# Side-chain swaps in a minibinder against a GatB/YqeY domain-containing protein

The target was a GatB/YqeY domain-containing protein from a Chloroflexota bacterium.

Target sequence: MSLRDRLKDDVATAMRSGNNQQRDTIRMVLSSLALVEKELKRDANDDETLGVIVKAVKTRKESVDAYTAANRSDLAAAEEAEIAILSVYLPEQLSDADVDALVKEAIAATGAASAKEMGKVMGWLGPKTKGKVDGKVLSGKVTAALAALG

Starting binder sequence: SEEEEEDLIFYEDQKLQLEKKAEVVFILFLIELRKEMKKNGGSKKEIKKAFKELLEFFKKILPEYGLSPIYDELQKIFKDFIKEEEEEQ

Folding the sequences together gives this model.
Amino acid sequence: MSLRDRLKDDVATAMRSGNNQQRDTIRMVLSSLALVEKELKRDANDDETLGVIVKAVKTRKESVDAYTAANRSDLAAAEEAEIAILSVYLPEQLSDADVDALVKEAIAATGAASAKEMGKVMGWLGPKTKGKVDGKVLSGKVTAALAALG
Amino acid sequence: SEEEEEDLIFYEDQKLQLEKKAEVVFILFLIELRKEMKKNGGSKKEIKKAFKELLEFFKKILPEYGLSPIYDELQKIFKDFIKEEEEEQ
């Protein structure tokens, strides 16, 4: 069963069980996926579907930060609940130690020596880390590791 | 029809996502503007005036882009920021 099919099955289950927040959250992801599929002119595969989910989580994390900064913890909590719903579709998350090891491996594999080469390092890491670590956390670790070299 | 109903649901979902994204961007903009004006020596009166002018701009422009629903929330946050400025004396 594809990730796309799983999302469709889960929205149907949420409708039958009356779980409106889950229904609405998944439906919004499916709407975003439909836009991607319109550009592709085909159904999205699992990697492309995961990309939509990762973006949906990232956007909601940005909303949490904004609402928190505006002293709207009620709105931030609603966004966190949606993140929790979407997080079940993400692969197993990398530990902090796993991420550190991958960053070291990426720098060695790319031969990157300075921050100018961050794009090479991030390009190598992308396929190995998609959906497994927050992109902002990953880029921060890469930046720190490259700064330590120069 | 079912196709028309599905299209309306899709459109409404995309519109709600755009509204939330726009709301977040404007909130972050307001927070950063306040911070930068204070850093550059902006007076409480100047900051209050800038926020009021921006709120009037939002009131005029948001409906033209179909973003009327976010104005009330922006207005609440804006008024809280003005209150905080007045209370810091």

All structures and effects described here were computed rather than measured, and real binding may differ.

## D13Y

The swap D13Y, in the binder's first helix, was predicted to boost binding. Aspartate had formed a salt bridge with the target's R27. Tyrosine instead hydrogen-bonded to target residues D24 and R27 and lay against both, as well as M28. A ring with a polar tip probably suited this mix of charged groups and greasy side-chain surface. The mutant became the current lead.

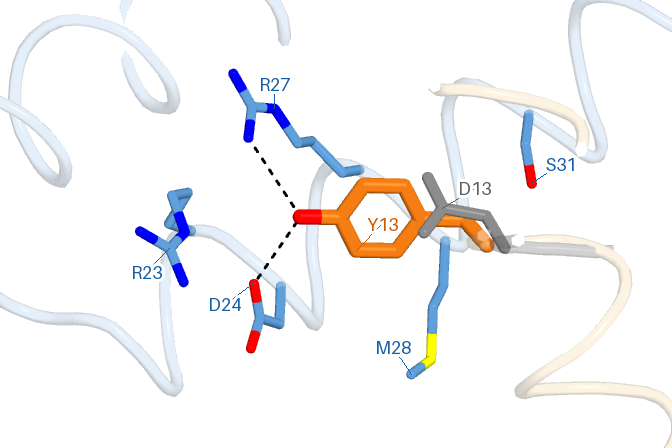
D13Y near target residues D24, R27 and M28, with the old side chain in gray, the new one in orange and the target's residues in blue. In every panel, a dashed line is a polar contact in that particular model; some don't hold up in repeat predictions, and the text doesn't count them.

## F10Q

Predicted binding was essentially unchanged by F10Q. The phenylalanine, also in the first helix, had covered the target's L30, S31 and A34, whereas glutamine reached only S31. The binder's Y13 also lost its hydrogen bond to target R27. Neither that bond nor the ring's wider coverage appeared essential, but the lead kept F10.

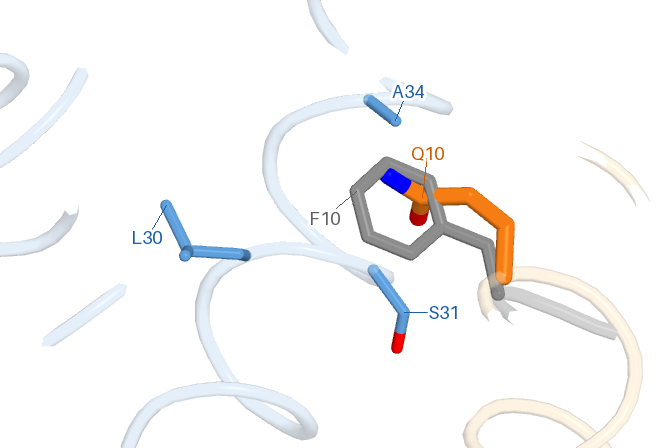
F10Q beside target residues L30, S31 and A34.

## Y13W

Y13W was predicted to diminish binding sharply. The mutant could not be placed reliably on the target, so no new contacts could be read. Tryptophan is bulkier than tyrosine and lacks its hydroxyl, and either difference may have spoiled the fit against the target's D24, R27 and M28.

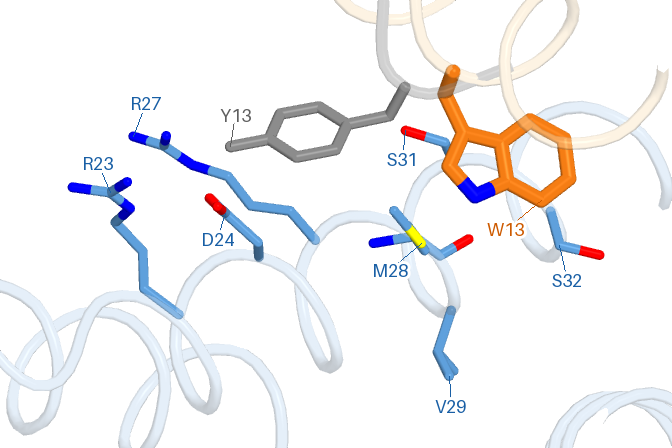
Y13W with target residues including D24, R27 and M28.

## K20Y

A large drop in predicted binding followed K20Y. This first-helix lysine had formed salt bridges with the target's E79 and E82, despite the positive target residue R60 nearby. With tyrosine, the binder's placement became uncertain. Removing the charge that paired with the glutamates was a likely cause.

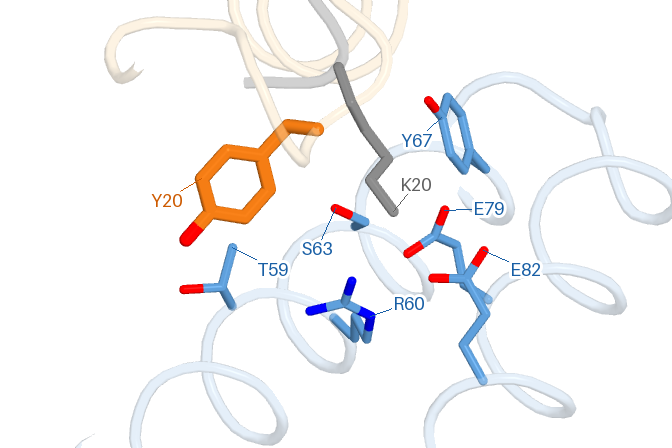
K20Y laid onto the earlier design's pose, near target residues R60, E79 and E82.

## Y13E

The Y13E mutant was expected to bind far more weakly than the current lead. Glutamate still touched the target's R27 and M28, but it lost tyrosine's hydrogen bonds and brought a negative charge near target D24. Repulsion probably contributed. Both acids tried here fared worse than tyrosine, so the neighboring arginine alone was a poor guide to what the site favored.

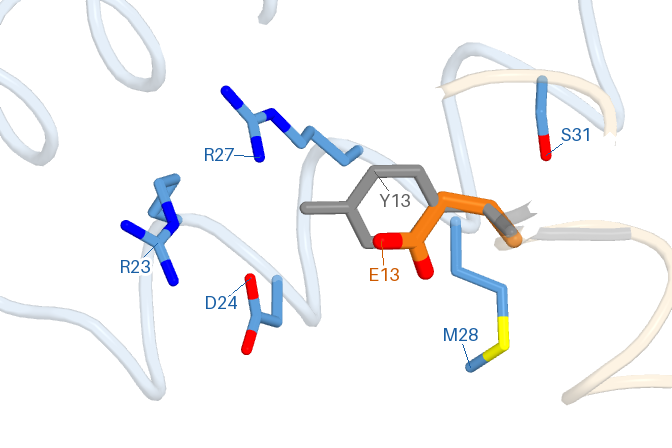
Y13E among target residues D24, R27 and M28.

## K20I

K20I, too, was predicted to diminish binding greatly, and it yielded no dependable model of the complex. Isoleucine is short, branched and unable to replace lysine's salt bridges to the target's E79 and E82. Since an aromatic and an aliphatic residue had fared alike, the missing positive charge was the simplest explanation.

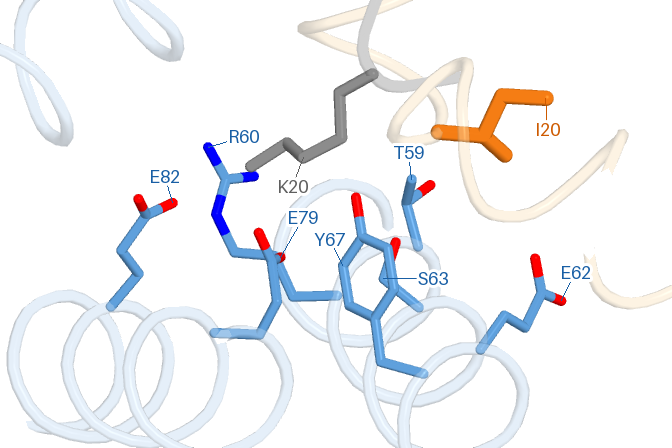
K20I superimposed on the earlier design's pose, with target residues R60, E79 and E82.

## I31Y

Modelled binding diminished with I31Y, farther along the first helix. Isoleucine had rested on the target's A69, and tyrosine spread over both A69 and A70. Elsewhere, contacts were traded: the binder's Y13 and Q17 lost hydrogen bonds to target R27 and S31, respectively, while its Q14 gained one to the S31 backbone. The larger ring may have nudged the whole helix, though the contacts gave no clear cause.

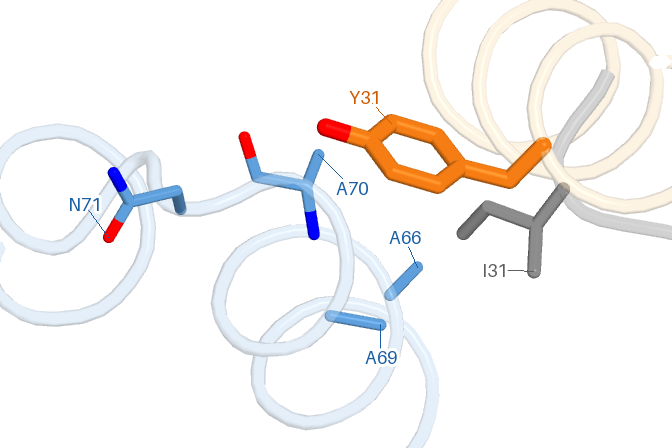
I31Y next to target residues A69 and A70.

## L16V

L16V made no appreciable difference to predicted binding. Leucine in this first-helix position only grazed the target's M28, and the shorter valine did the same. With so little contact at stake, size seemed to matter little, and L16 stayed.

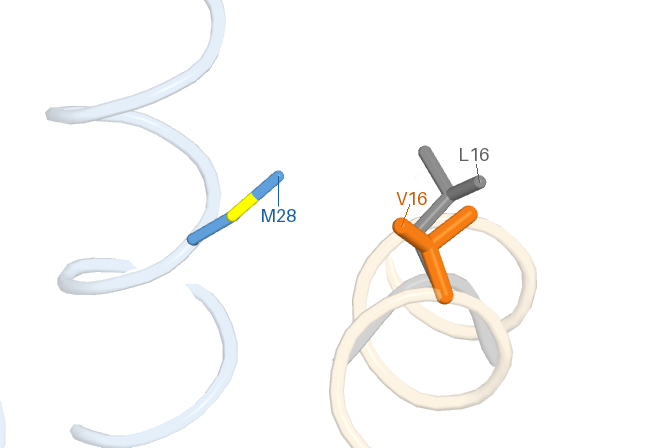
L16V and the target's M28.

## I27S

The swap I27S was predicted to diminish binding severely. The binder's I27, in the first helix, had nestled against target A66 and Y67, and the serine mutant had no trustworthy binding position. A small polar side chain would probably leave this nonpolar surface uncovered.

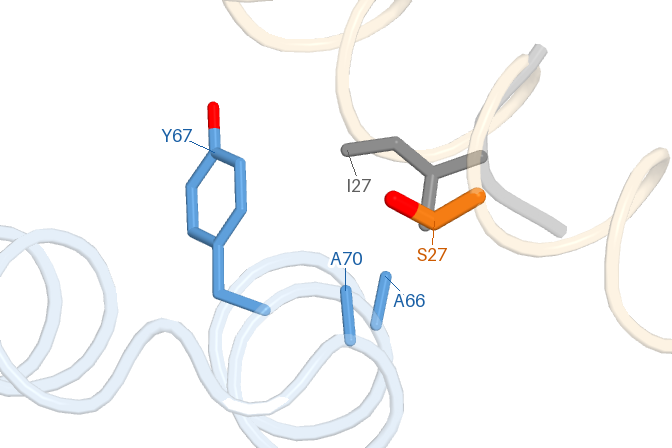
I27S laid onto the earlier design's pose, by target residues A66, Y67 and A70.

## E23D/K76Q

Together, E23D/K76Q diminished computed binding. In the first helix, E23 had hydrogen-bonded to the target's Y67, and the shorter aspartate touched that residue without forming the bond. In the third helix, lysine and glutamine alike only brushed target R72. The lost hydrogen bond was a plausible cause, but other contacts also changed and neither swap was tested alone.

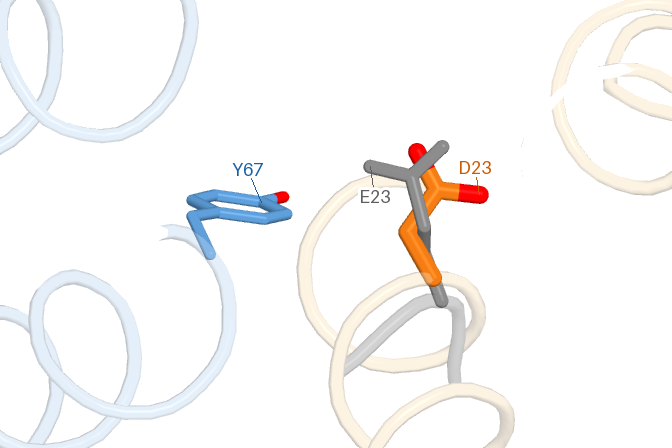
E23D beside the target's Y67.

## I27R

Predicted binding fell steeply with I27R, for which no convincing complex emerged. Arginine offered plenty of bulk, but it put a charged group where isoleucine had met the target's A66 and Y67. Taken with the serine mutant, this suggested that the position needed a nonpolar side chain.

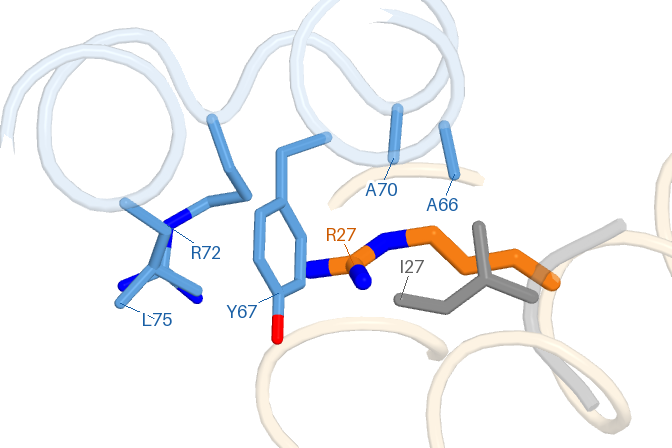
I27R overlaid on the earlier design's pose, with target residues A66, Y67, A70 and R72.

## L16I

With L16I, expected binding stayed about level. Isoleucine, like leucine and valine, made only glancing contact with the target's M28. The position seemed indifferent among these aliphatic residues, and the lead retained leucine.

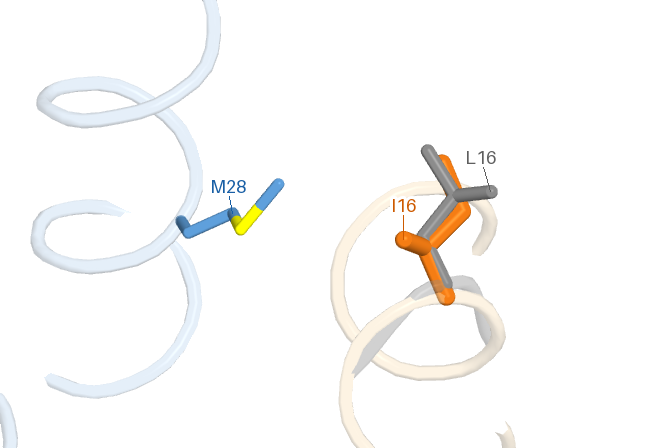
L16I near the target's M28.

## Q17M

Q17M was predicted neither to boost nor to diminish binding noticeably. The first-helix glutamine had lain against target M28 and hydrogen-bonded to its backbone and to target S31 and S32. Methionine kept only the nonpolar contact with M28. Hydrogen bonds at an interface must compete with water, so burying a greasy side chain may have been worth about as much. The lead kept Q17.

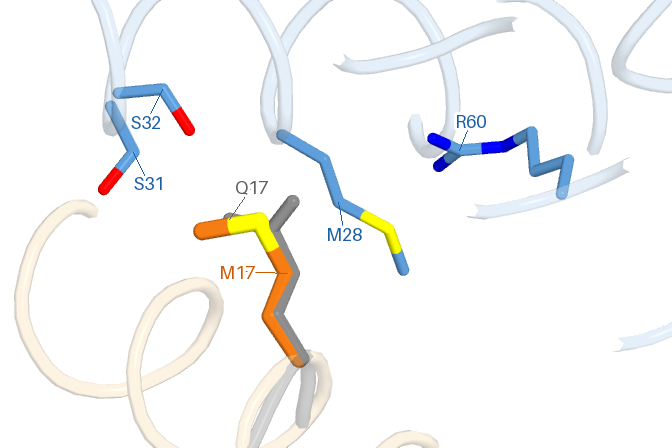
Q17M with target residues M28, S31 and S32.

## K20R/E84M

The paired swaps K20R/E84M were predicted to boost binding. Arginine preserved the salt bridges to the target's E79 and E82 and added contact with M28, although target R60 remained close. In the third helix, E84 had hardly reached the target's loop residue N71, whereas methionine settled against target A70. The binder's I27 also gained contact with A70.

Keeping the positive charge while covering more nonpolar surface could account for the gain, but the credit could not be divided between the swaps. Both were carried into the current lead.

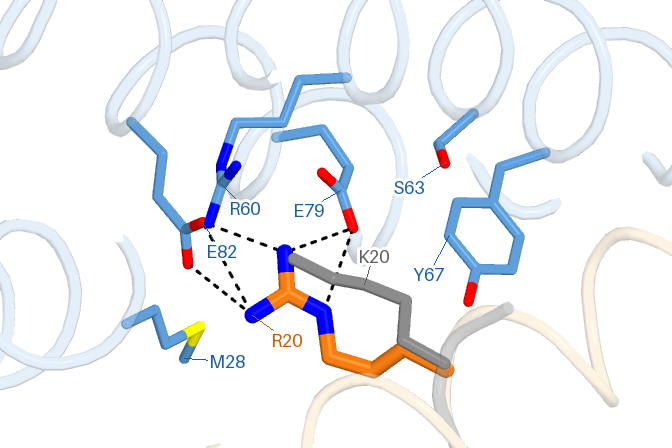
K20R among target residues M28, R60, E79 and E82.

## D80N

D80N gave a further boost to predicted binding and joined the current lead. This third-helix aspartate had only skimmed the target's A70 and R72. Asparagine formed a hydrogen bond to the backbone of A70, at the end of a target helix. Carbonyls are often exposed at such ends, and an amide can donate a hydrogen bond to them where a carboxylate cannot. The binder's E23 and V24 also gained contact with target Y67 and A66, respectively.

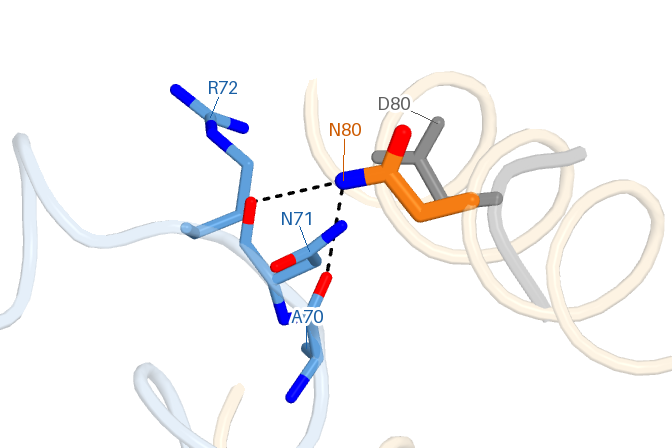
D80N beside target residues A70, N71 and R72.

## P63K

Computed binding was much the same after P63K, in the binder's second helix. Neither proline nor lysine touched the target consistently, which probably explained the lack of effect. The swap was not kept.

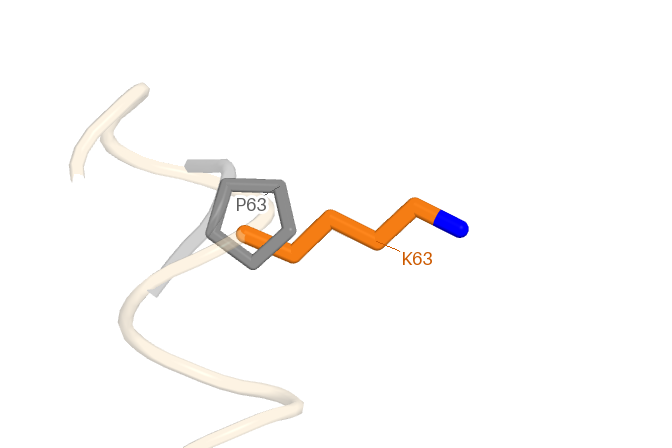
P63K, with no target residue close enough to be drawn.

## F81L

The third-helix swap F81L was predicted to diminish binding greatly, although leucine touched the target's A70 just as phenylalanine had. Around it, the binder's N80 lost its hydrogen bond to the A70 backbone, and its V24 and I27 lost contact with target A66 and A70, respectively. New contacts from the binder's L28, I31 and M84 evidently did not compensate. The ring may have braced the first and third helices in the arrangement this patch required.

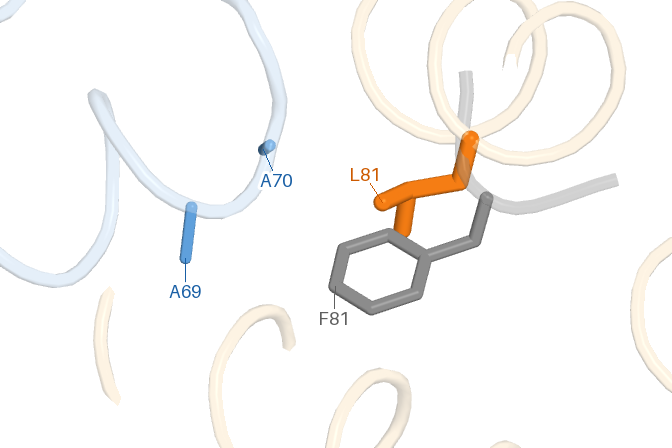
F81L near target residues A69 and A70.

## I9K

I9K diminished expected binding. Isoleucine, early in the first helix, had been at the fringe of the target's R27. Lysine sat near the similarly charged target R23, and the binder moved on the target. Its E6 and D7 gained salt bridges to target R23 and R27, respectively, but its F10 left target S31 and A34, and its Y13 lost the hydrogen bond to target D24. Repulsion may have prompted this less favorable arrangement.

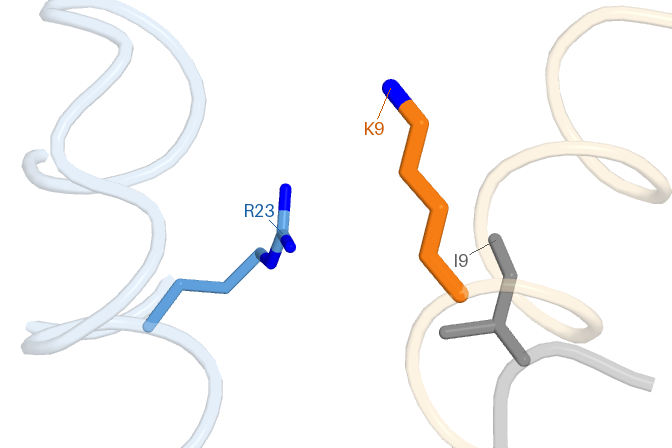
I9K near the target's R23, with the old binder laid onto the new pose.

## M84V

The M84V mutant was predicted to bind less well than the current lead. Methionine had reached the target's A70, but valine made no lasting contact with the target, probably because it was too short. This supported a role for M84, without showing how much K20R had contributed to the earlier paired gain.

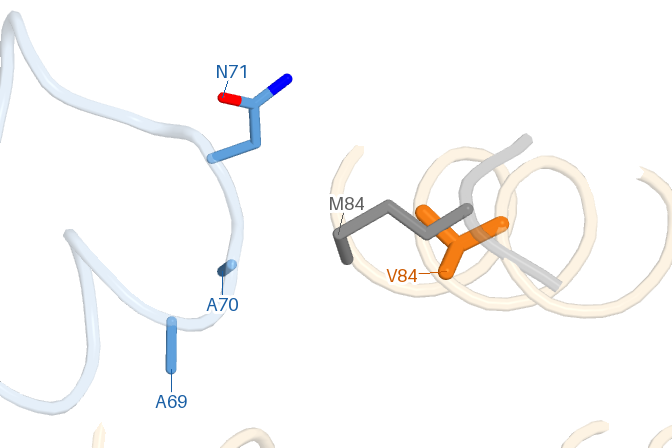
M84V by target residues A69, A70 and N71.

## What the predictions favored

The best design carried D13Y/K20R/D80N/E84M. It was predicted to bind far better than the starting binder, and its interface was modelled with confidence.

Final binder sequence: SEEEEEDLIFYEYQKLQLERKAEVVFILFLIELRKEMKKNGGSKKEIKKAFKELLEFFKKILPEYGLSPIYDELQKIFKNFIKMEEEEQ

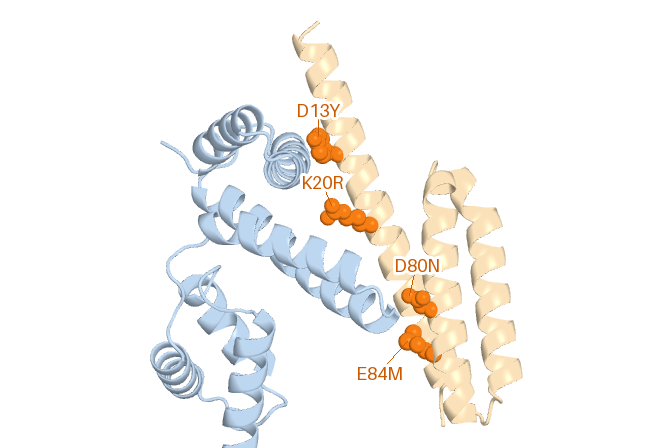
The whole final complex, with the target in pale blue, the binder in pale orange and the side chains that differ from the start as orange spheres.

Along the binder's first helix, the predictions favored tyrosine at position 13, against target D24, R27 and M28, and a long, positive side chain at 20, paired with target E79 and E82. They also favored nonpolar isoleucine at 27, against target A66, Y67 and A70. From the third helix, the target's A70 was best served by a hydrogen-bond donor at 80, phenylalanine at 81 and a nonpolar side chain with methionine's reach at 84. Binder positions 10, 16, 17 and 63 tolerated the swaps tried.

The predictions disfavored an acid or tryptophan at binder position 13, an uncharged residue at 20, a polar or charged one at 27, and smaller side chains at 81 and 84. They also argued against tyrosine at 31, a positive charge at 9 and, less certainly, shortening the binder's E23, which hydrogen-bonded to the target's Y67.